# A nanobody against a colicin E3-like ribonuclease domain

The surface covered by this nanobody ran from a tryptophan on a strand, past an isoleucine and an asparagine, to a loop bearing proline, arginine and aspartate. It belonged to a bacterial colicin E3-like ribonuclease domain-containing protein. All structures and binding effects were computed, not measured.

Target: MDPYKGSVRTNGRSGKSARFYEWDHTHNDIEVYGPGPAYRHLGSMDPRDGDMYKGPVKGRNLQGKLR

Starting nanobody: QVQLQESGGGLVQAGGSLRLSCATSTHTLNLVTFAWFRQAPGKEREFVAVLVRIIDMTDYANSVKNRFTISRDNAKNTVYLQMNSLKPEDTAVYYCAAAYMDRGRRGRLEFDNWGQGTQVTVSS

Structure prediction before any mutation:
Amino acid sequence: MDPYKGSVRTNGRSGKSARFYEWDHTHNDIEVYGPGPAYRHLGSMDPRDGDMYKGPVKGRNLQGKLR
Amino acid sequence: QVQLQESGGGLVQAGGSLRLSCATSTHTLNLVTFAWFRQAPGKEREFVAVLVRIIDMTDYANSVKNRFTISRDNAKNTVYLQMNSLKPEDTAVYYCAAAYMDRGRRGRLEFDNWGQGTQVTVSS
Repeated sequence: MDPYKGSVRTNGRSGKSARFYEWDHTHNDIEVYGPGPAYRHLGSMDPRDGDMYKGPVKGRNLQGKLR
Repeated sequence: QVQLQESGGGLVQAGGSLRLSCATSTHTLNLVTFAWFRQAPGKEREFVAVLVRIIDMTDYANSVKNRFTISRDNAKNTVYLQMNSLKPEDTAVYYCAAAYMDRGRRGRLEFDNWGQGTQVTVSS
């Protein structure tokens, strides 16, 4: 995974395949976001194997964290 | 069952640096996530830093960002916490935690492997 901004990581892809990752230290899983400019929350990932085990949270995105 | 042993704590002046080490009894490749936590007297244990192997990601509590760095050395089976620009507020017992790759539990990660802690004291 490549650095993006601050502690946020990216898969380095562009367009609809772009993904962004943030650690959730309260729930000990990985939050996954889609491409900009919206950076919509796509769900939560299991840090053991990368399984997307939870769906998106309405209204959650990375826009505020990237400014 | 993995054994974790912290070291490198001590007394340091404000503005100084320390590097904590966490030796593991197994190859670090068997562990999926490493974290540092700390607990000051009278406070709850708090998150400090995490290294997540599958996405090669590090993250930090806001209070330590840009001052602390988590890293690992797989050849030495050791995880580090480099602490720079130390402040009296960083005074705490620091704990290393880890989780195995092949856990039966899915979803959220539970840290059930902890060291005994190492004291860091930052004097003003």

Residues are numbered sequentially along each chain. Initially, the binder's CDR2 and framework Phe47 covered target Trp23, CDR3 met target Asn28, and both CDRs reached the target loop at Pro47 and Arg48. Each design made substitutions in the template, the best binder so far.

## CDR3 at target Asn28

Changing Asp59 to Leu and Leu109 to Asp was predicted to weaken binding. Asp59 had hydrogen-bonded to target Ser7, while Leu109 had rested against target Asn28, Pro47 and Arg48. No reliable pose emerged, but burying a carboxylate in leucine's place could have been costly.

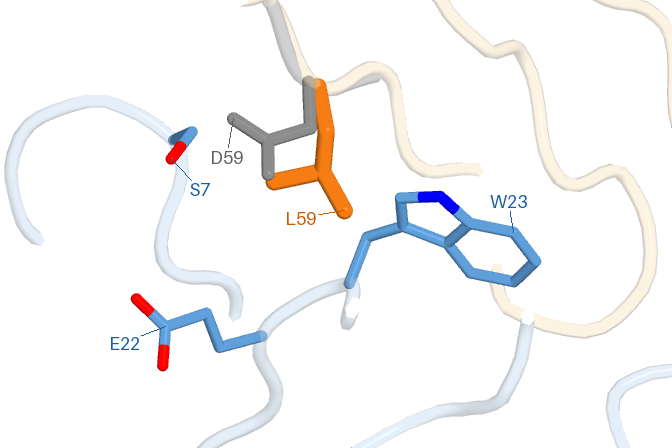
Asp59 to Leu, overlaid on the template's pose, with the old side chain gray, the new one orange, and target Ser7, Glu22 and Trp23 blue. Only one of the repeated predictions is pictured each time, with dashes for its possible hydrogen bonds; the discussion ignores those that don't recur across predictions.

For predicted binding, Val50 to Arg with Leu109 to Thr was detrimental. Val50 had lain against target Trp23. Both substitutions made nonpolar contact residues more polar, a plausible penalty, although the new arrangement was uncertain.

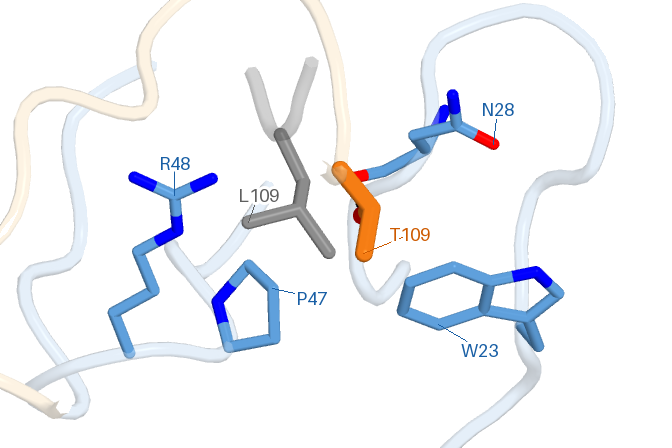
Leu109 to Thr beside target Trp23, Asn28, Pro47 and Arg48.

The computed effect of Leu109 to Asp with Phe111 to Leu was unfavorable. Both original side chains had touched target Asn28, and the variant could not be placed with confidence. Suspicion fell again on a polar residue at 109, though it was never tested alone.

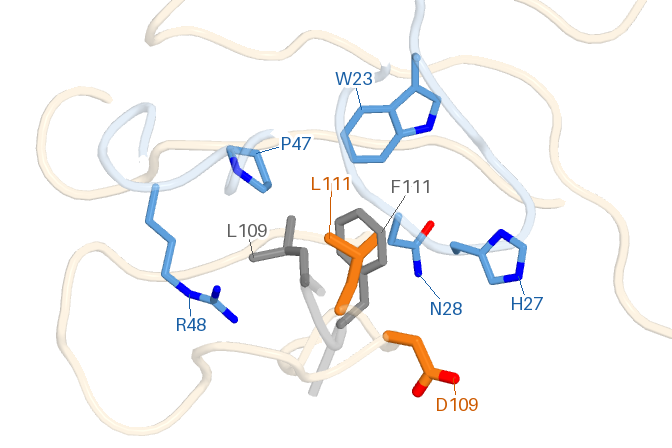
Leu109 to Asp and Phe111 to Leu, overlaid on the template's pose, near target His27, Asn28 and Pro47.

Val52 to Ile with Leu109 to Met greatly improved predicted binding, and this design became the template. Ile52 kept valine's contacts with target Trp23 and Pro47 and also reached Ile30. Met109 occupied leucine's site, retaining a hydrogen bond from its backbone to target Asn28 but losing the backbone-to-backbone one. Binder Met57 also gained contact with target Tyr21. Fuller nonpolar packing probably helped, but neither substitution could be credited alone.

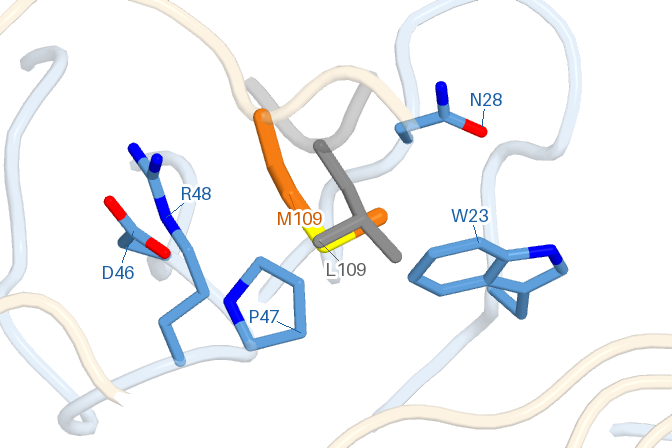
Leu109 to Met among target Trp23, Asn28, Pro47 and Arg48.

## Around the target's Pro47 and Arg48 loop

In terms of modelled binding, Ile54 to Tyr with Met109 to Thr was strongly detrimental. Ile54 had lain along target Pro47, Arg48 and Asp49, a loop that Met109 also touched. No dependable pose resulted; tyrosine may have crowded the loop while the shorter threonine left a gap.

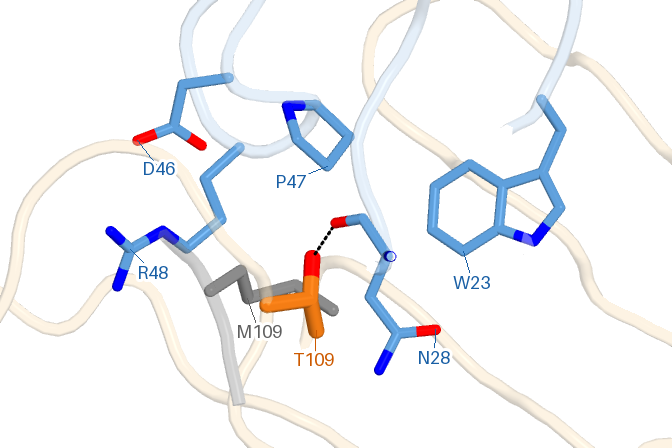
Met109 to Thr near target Asn28, Pro47 and Arg48.

Val32 to Tyr with Ile54 to Tyr had a very unfavorable predicted effect. Val32, in CDR1, had leaned on target Arg48, so both rings replaced smaller aliphatic groups beside the same loop. Crowding was again possible, but the structure was too uncertain to show it.

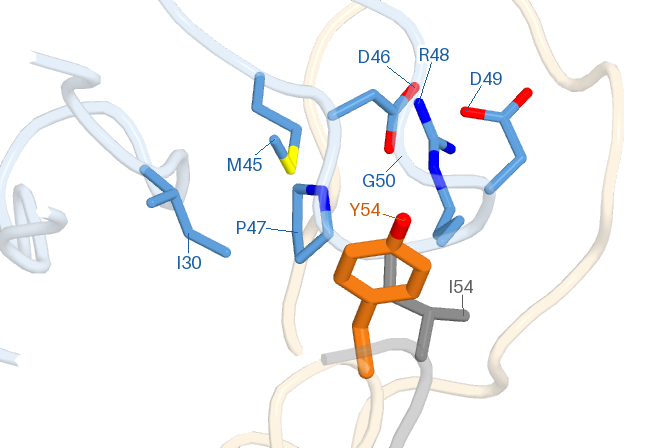
Ile54 to Tyr beside target Ile30 and the stretch from Met45 to Gly50.

Val32 to Leu with Arg105 to Tyr sharply weakened computed binding. Leucine enlarged the side chain facing target Arg48. Arg105 had made no lasting target contact, so any role it played may have involved overall charge or CDR3 shape. Without a trustworthy pose, the cause stayed open.

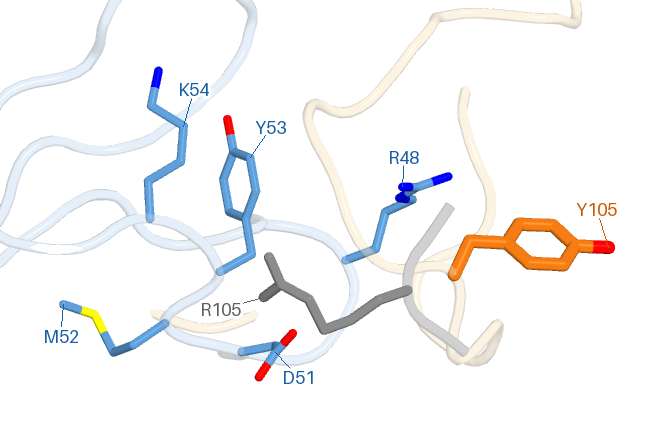
Arg105 to Tyr with target Arg48, Asp51, Tyr53 and Lys54.

As far as predicted binding went, Thr33 to Val with Arg103 to Lys was beneficial, and both entered the template. Thr33 had only grazed target Pro47 and Arg48, whereas Val33 settled against them. Valine has a methyl where threonine has a hydroxyl, which should suit proline's ring and arginine's hydrocarbon stem. Lys103, like the arginine before it, scarcely reached target Asp49. The contacts thus pointed to position 33 without isolating it.

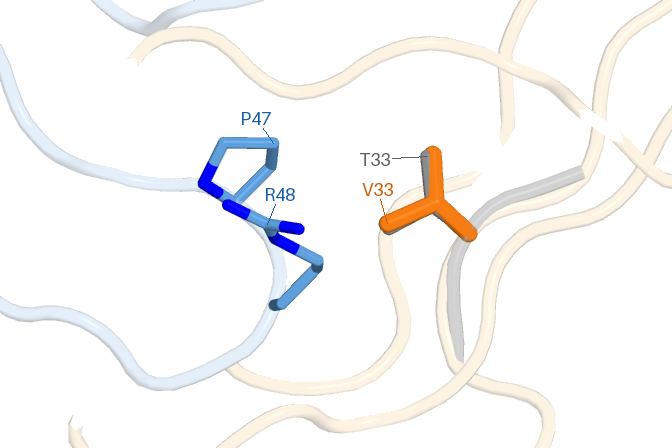
Thr33 to Val beside target Pro47 and Arg48.

## CDR2 over target Trp23 and Ile30

The predicted effect of Phe34 to Leu with Ile55 to Val was unfavorable. Ile55 had touched target Met1 and Ile30, and the shorter valine lost Ile30. Neither residue at 34 engaged the target steadily, though removing the ring might have disturbed the nanobody's own packing.

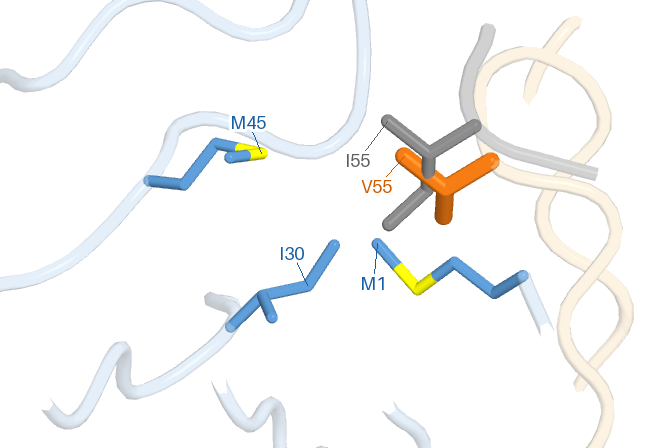
Ile55 to Val with target Met1, Ile30 and Met45.

Val50 to Met with Arg108 to Tyr weakened modelled binding. Met50 still met target Trp23, but Tyr108 gave up arginine's contact with target His27, and the pose shifted. Binder Val33 left target Pro47 and Arg48, and binder Phe47 left target Trp23. New contacts, including a hydrogen bond from binder Arg53 to the backbone of target Arg48, apparently did not compensate.

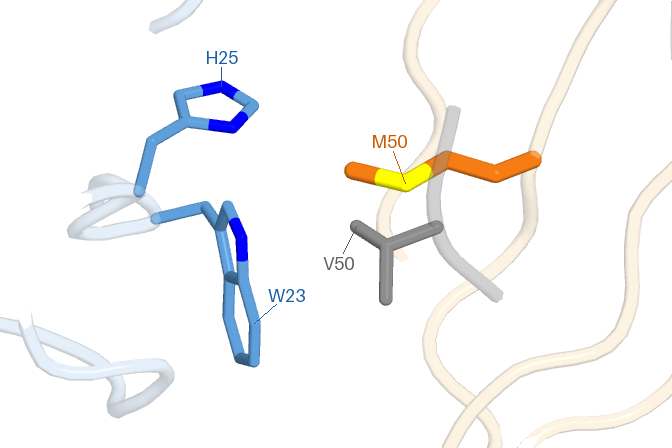
Val50 to Met beside target Trp23 and His25.

For computed binding, Asp59 to Gly with Met101 to Ser was beneficial, and both were carried forward. In the template, Asp59 had lain against target Trp23 without its original hydrogen bond to Ser7; glycine made no stable contact. Position 101 remained at the fringe of target Arg48, while binder Met57 gained target Ile30. Removing an unpartnered carboxylate beside tryptophan may have helped, although the serine could also have contributed.

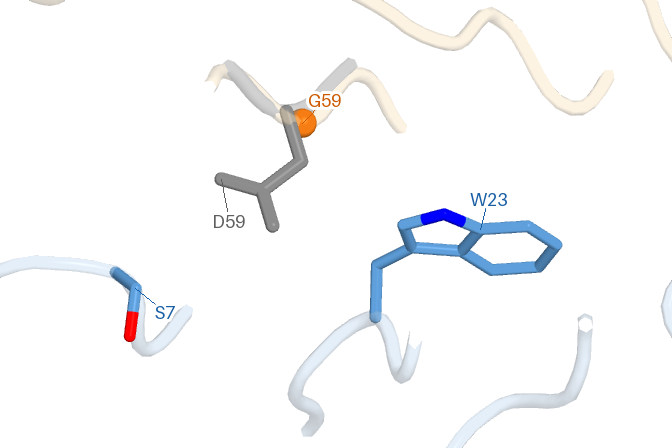
Asp59 to Gly near target Ser7 and Trp23.

Val32 to Ala with Ile52 to Val had essentially no predicted effect, so the template stood. Ala32 still touched target Arg48, and Val52 retained target Trp23, Ile30 and Pro47, although binder Val33 and Ile54 lost some contact with the target loop. In this background, reaching Ile30 did not require isoleucine, a caution against assigning it the earlier gain.

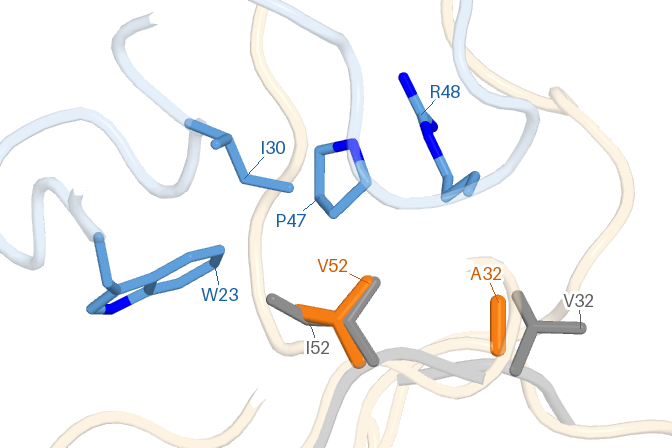
Ile52 to Val and Val32 to Ala with target Trp23, Ile30, Pro47 and Arg48.

## Between the target's loop and strands

Val33 to Gln with Gly107 to Asn was predicted to weaken binding greatly. Val33 had fitted against target Pro47 and Arg48, and the backbone of Gly107 had hydrogen-bonded to that arginine. The new pose was unresolved. Glutamine may have been too long and polar, or CDR3 may have needed a bend that glycine adopts easily.

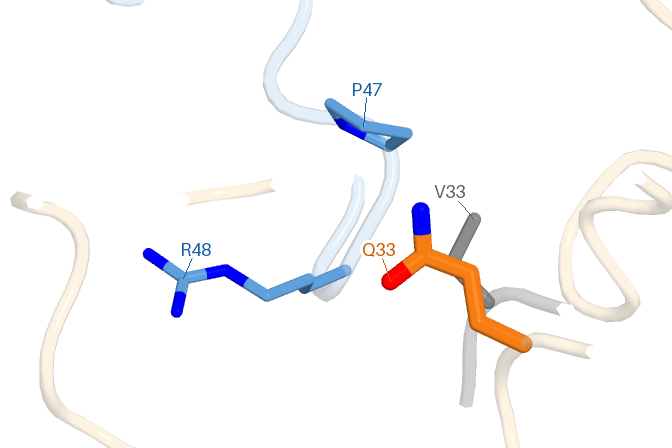
Val33 to Gln beside target Pro47 and Arg48.

As for expected binding, Val50 to Asn with Lys103 to Tyr was highly detrimental. Asn50 stayed against target Trp23, Tyr103 lost lysine's marginal contact with target Asp49, and binder Met57 lost target Ile30. An amide pressed against a ring can lose its hydrogen bonds to water without replacing them, so the retained contact may have become a poorer one.

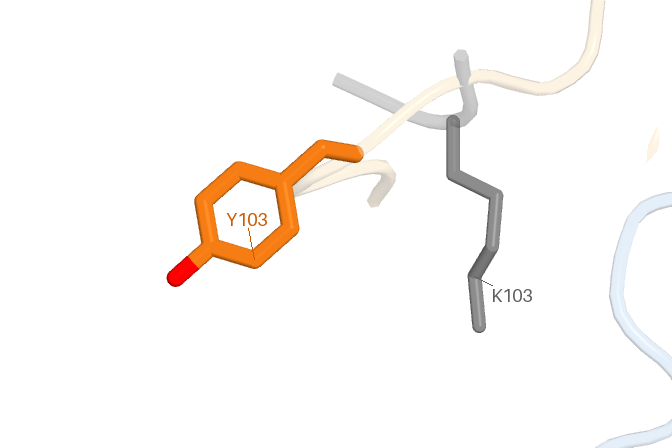
Lys103 to Tyr, with the template overlaid on the new pose and no target residue near enough to draw.

The computed effect of Tyr100 to Leu with Met109 to Leu was about nil, and neither was kept. Position 100 still only brushed target Arg48, and binder Lys103 gained firmer contact with target Asp49. Leu109 reproduced methionine's packing and its backbone hydrogen bond to target Asn28, suggesting that either nonpolar side chain suited the site.

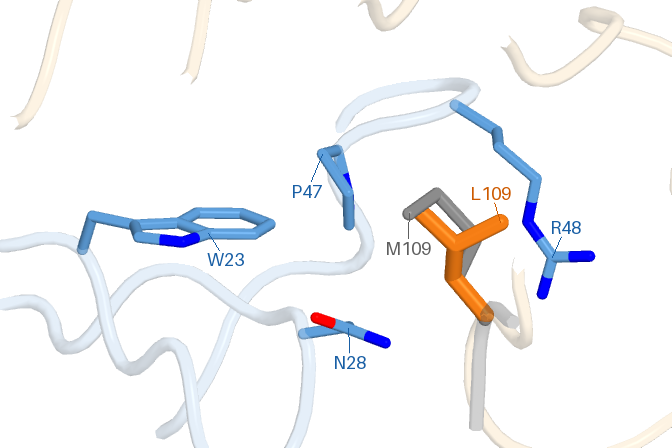
Met109 to Leu among target Trp23, Asn28, Pro47 and Arg48.

Ile54 to Gly with Met57 to Ile severely weakened predicted binding. Glycine gave up isoleucine's hold on the target loop. Flexible Met57 had spread across target Met1, Arg9, Tyr21, Glu22, Trp23 and Ile30, whereas branched Ile57 kept only Met1, Tyr21 and Ile30. Hydrogen bonds rearranged elsewhere, including a new one from binder Thr58 to target Arg9, but seemingly could not repay the lost packing.

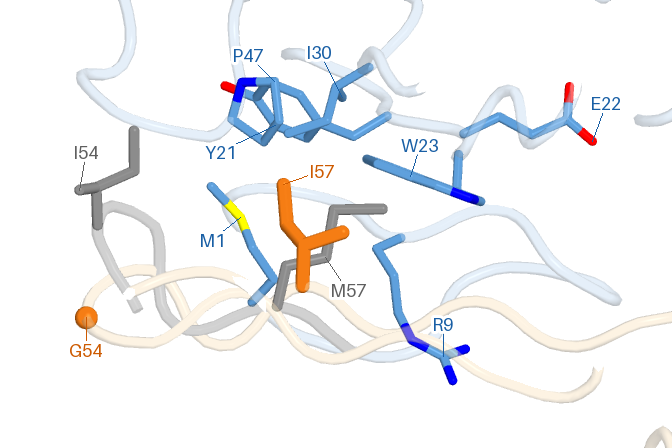
Met57 to Ile and Ile54 to Gly with target Met1, Arg9, Tyr21, Trp23, Ile30 and Pro47.

## The CDR3 rim and the CDR2 face

For modelled binding, Ile52 to Leu with Phe111 to Trp was roughly neutral, leaving the template unchanged. Leu52 kept target Trp23 and Ile30 but lost Pro47, and binder Val33 and Ile54 shed some contact with that loop. Trp111 lay against target Asn28 as phenylalanine had, suggesting room for a larger ring.

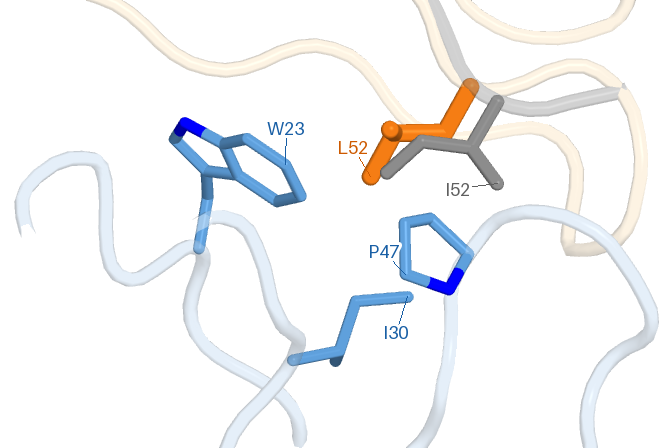
Ile52 to Leu beside target Trp23, Ile30 and Pro47.

Arg108 to Asn with Phe111 to Thr had a strongly unfavorable predicted effect. Arg108 had rested on target His27 and Phe111 on target Asn28. The shorter, polar replacements probably covered this edge poorly, though no convincing pose was available to confirm it.

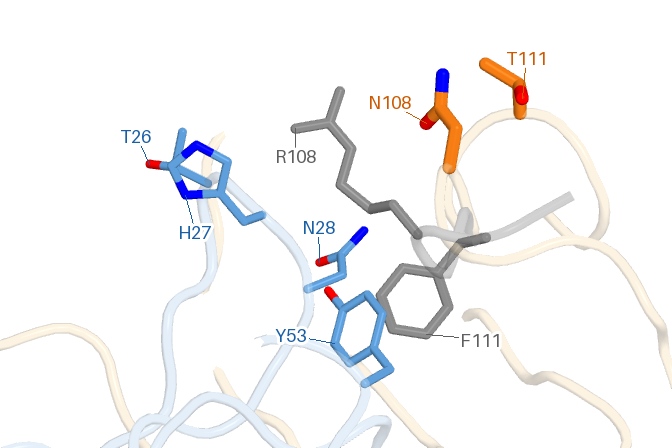
Arg108 to Asn and Phe111 to Thr, overlaid on the template's pose, near target Thr26, His27, Asn28 and Tyr53.

Val50 to Tyr with Ile54 to Val weakened computed binding. Tyr50 still touched target Trp23, but Val54 held only target Asp49, losing Pro47 and Arg48. Binder Met57 also lost target Ile30, while binder Thr58 and Lys103 gained contacts. Valine may have been too short at 54, or tyrosine too bulky at 50.

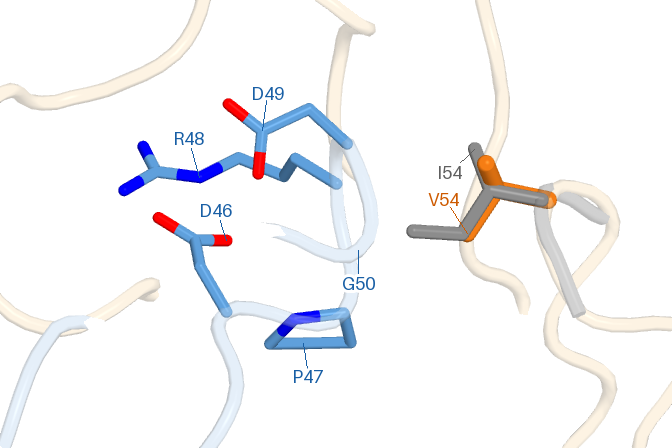
Ile54 to Val along the target loop from Asp46 to Gly50.

## The whole interface

The best design carried Thr33 to Val, Val52 to Ile, Asp59 to Gly, Met101 to Ser, Arg103 to Lys and Leu109 to Met. Its interface was modelled with confidence, and its predicted binding was far better than the starting nanobody's.

Final nanobody: QVQLQESGGGLVQAGGSLRLSCATSTHTLNLVVFAWFRQAPGKEREFVAVLIRIIDMTGYANSVKNRFTISRDNAKNTVYLQMNSLKPEDTAVYYCAAAYSDKGRRGRMEFDNWGQGTQVTVSS

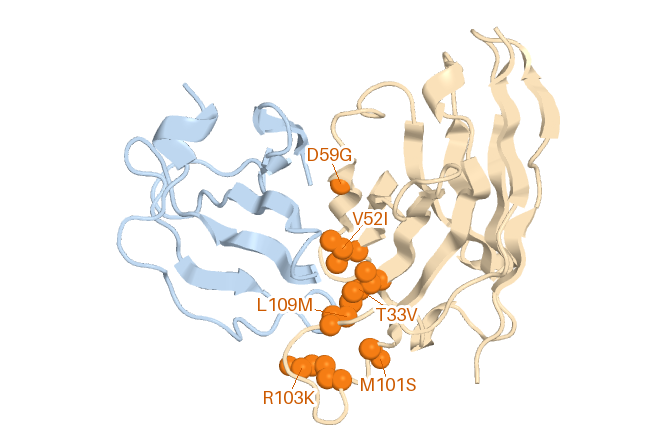
The final complex, with the target pale blue, the binder pale orange and the side chains that differ from the start as orange spheres.

The predictions favored nonpolar cover over target Trp23 and Ile30, supplied by binder Phe47, a compact valine at 50, an aliphatic residue at 52, isoleucine at 55 and flexible methionine at 57. Against target Pro47 and Arg48, they favored a small residue at binder position 32, valine at 33, isoleucine at 54, and methionine or leucine at 109. The binder backbone at Gly107 and position 109 added hydrogen bonds to target Arg48 and Asn28, respectively, while binder Arg108 and an aromatic residue at 111 covered target His27 and Asn28.

Because substitutions came in pairs, these preferences remained inferences. With that caution, the predictions favored avoiding polar or charged residues at binder positions 33, 50 and 109, extra bulk at 32, 50 and 54, and shorter side chains at 54, 55, 57, 108 and 111.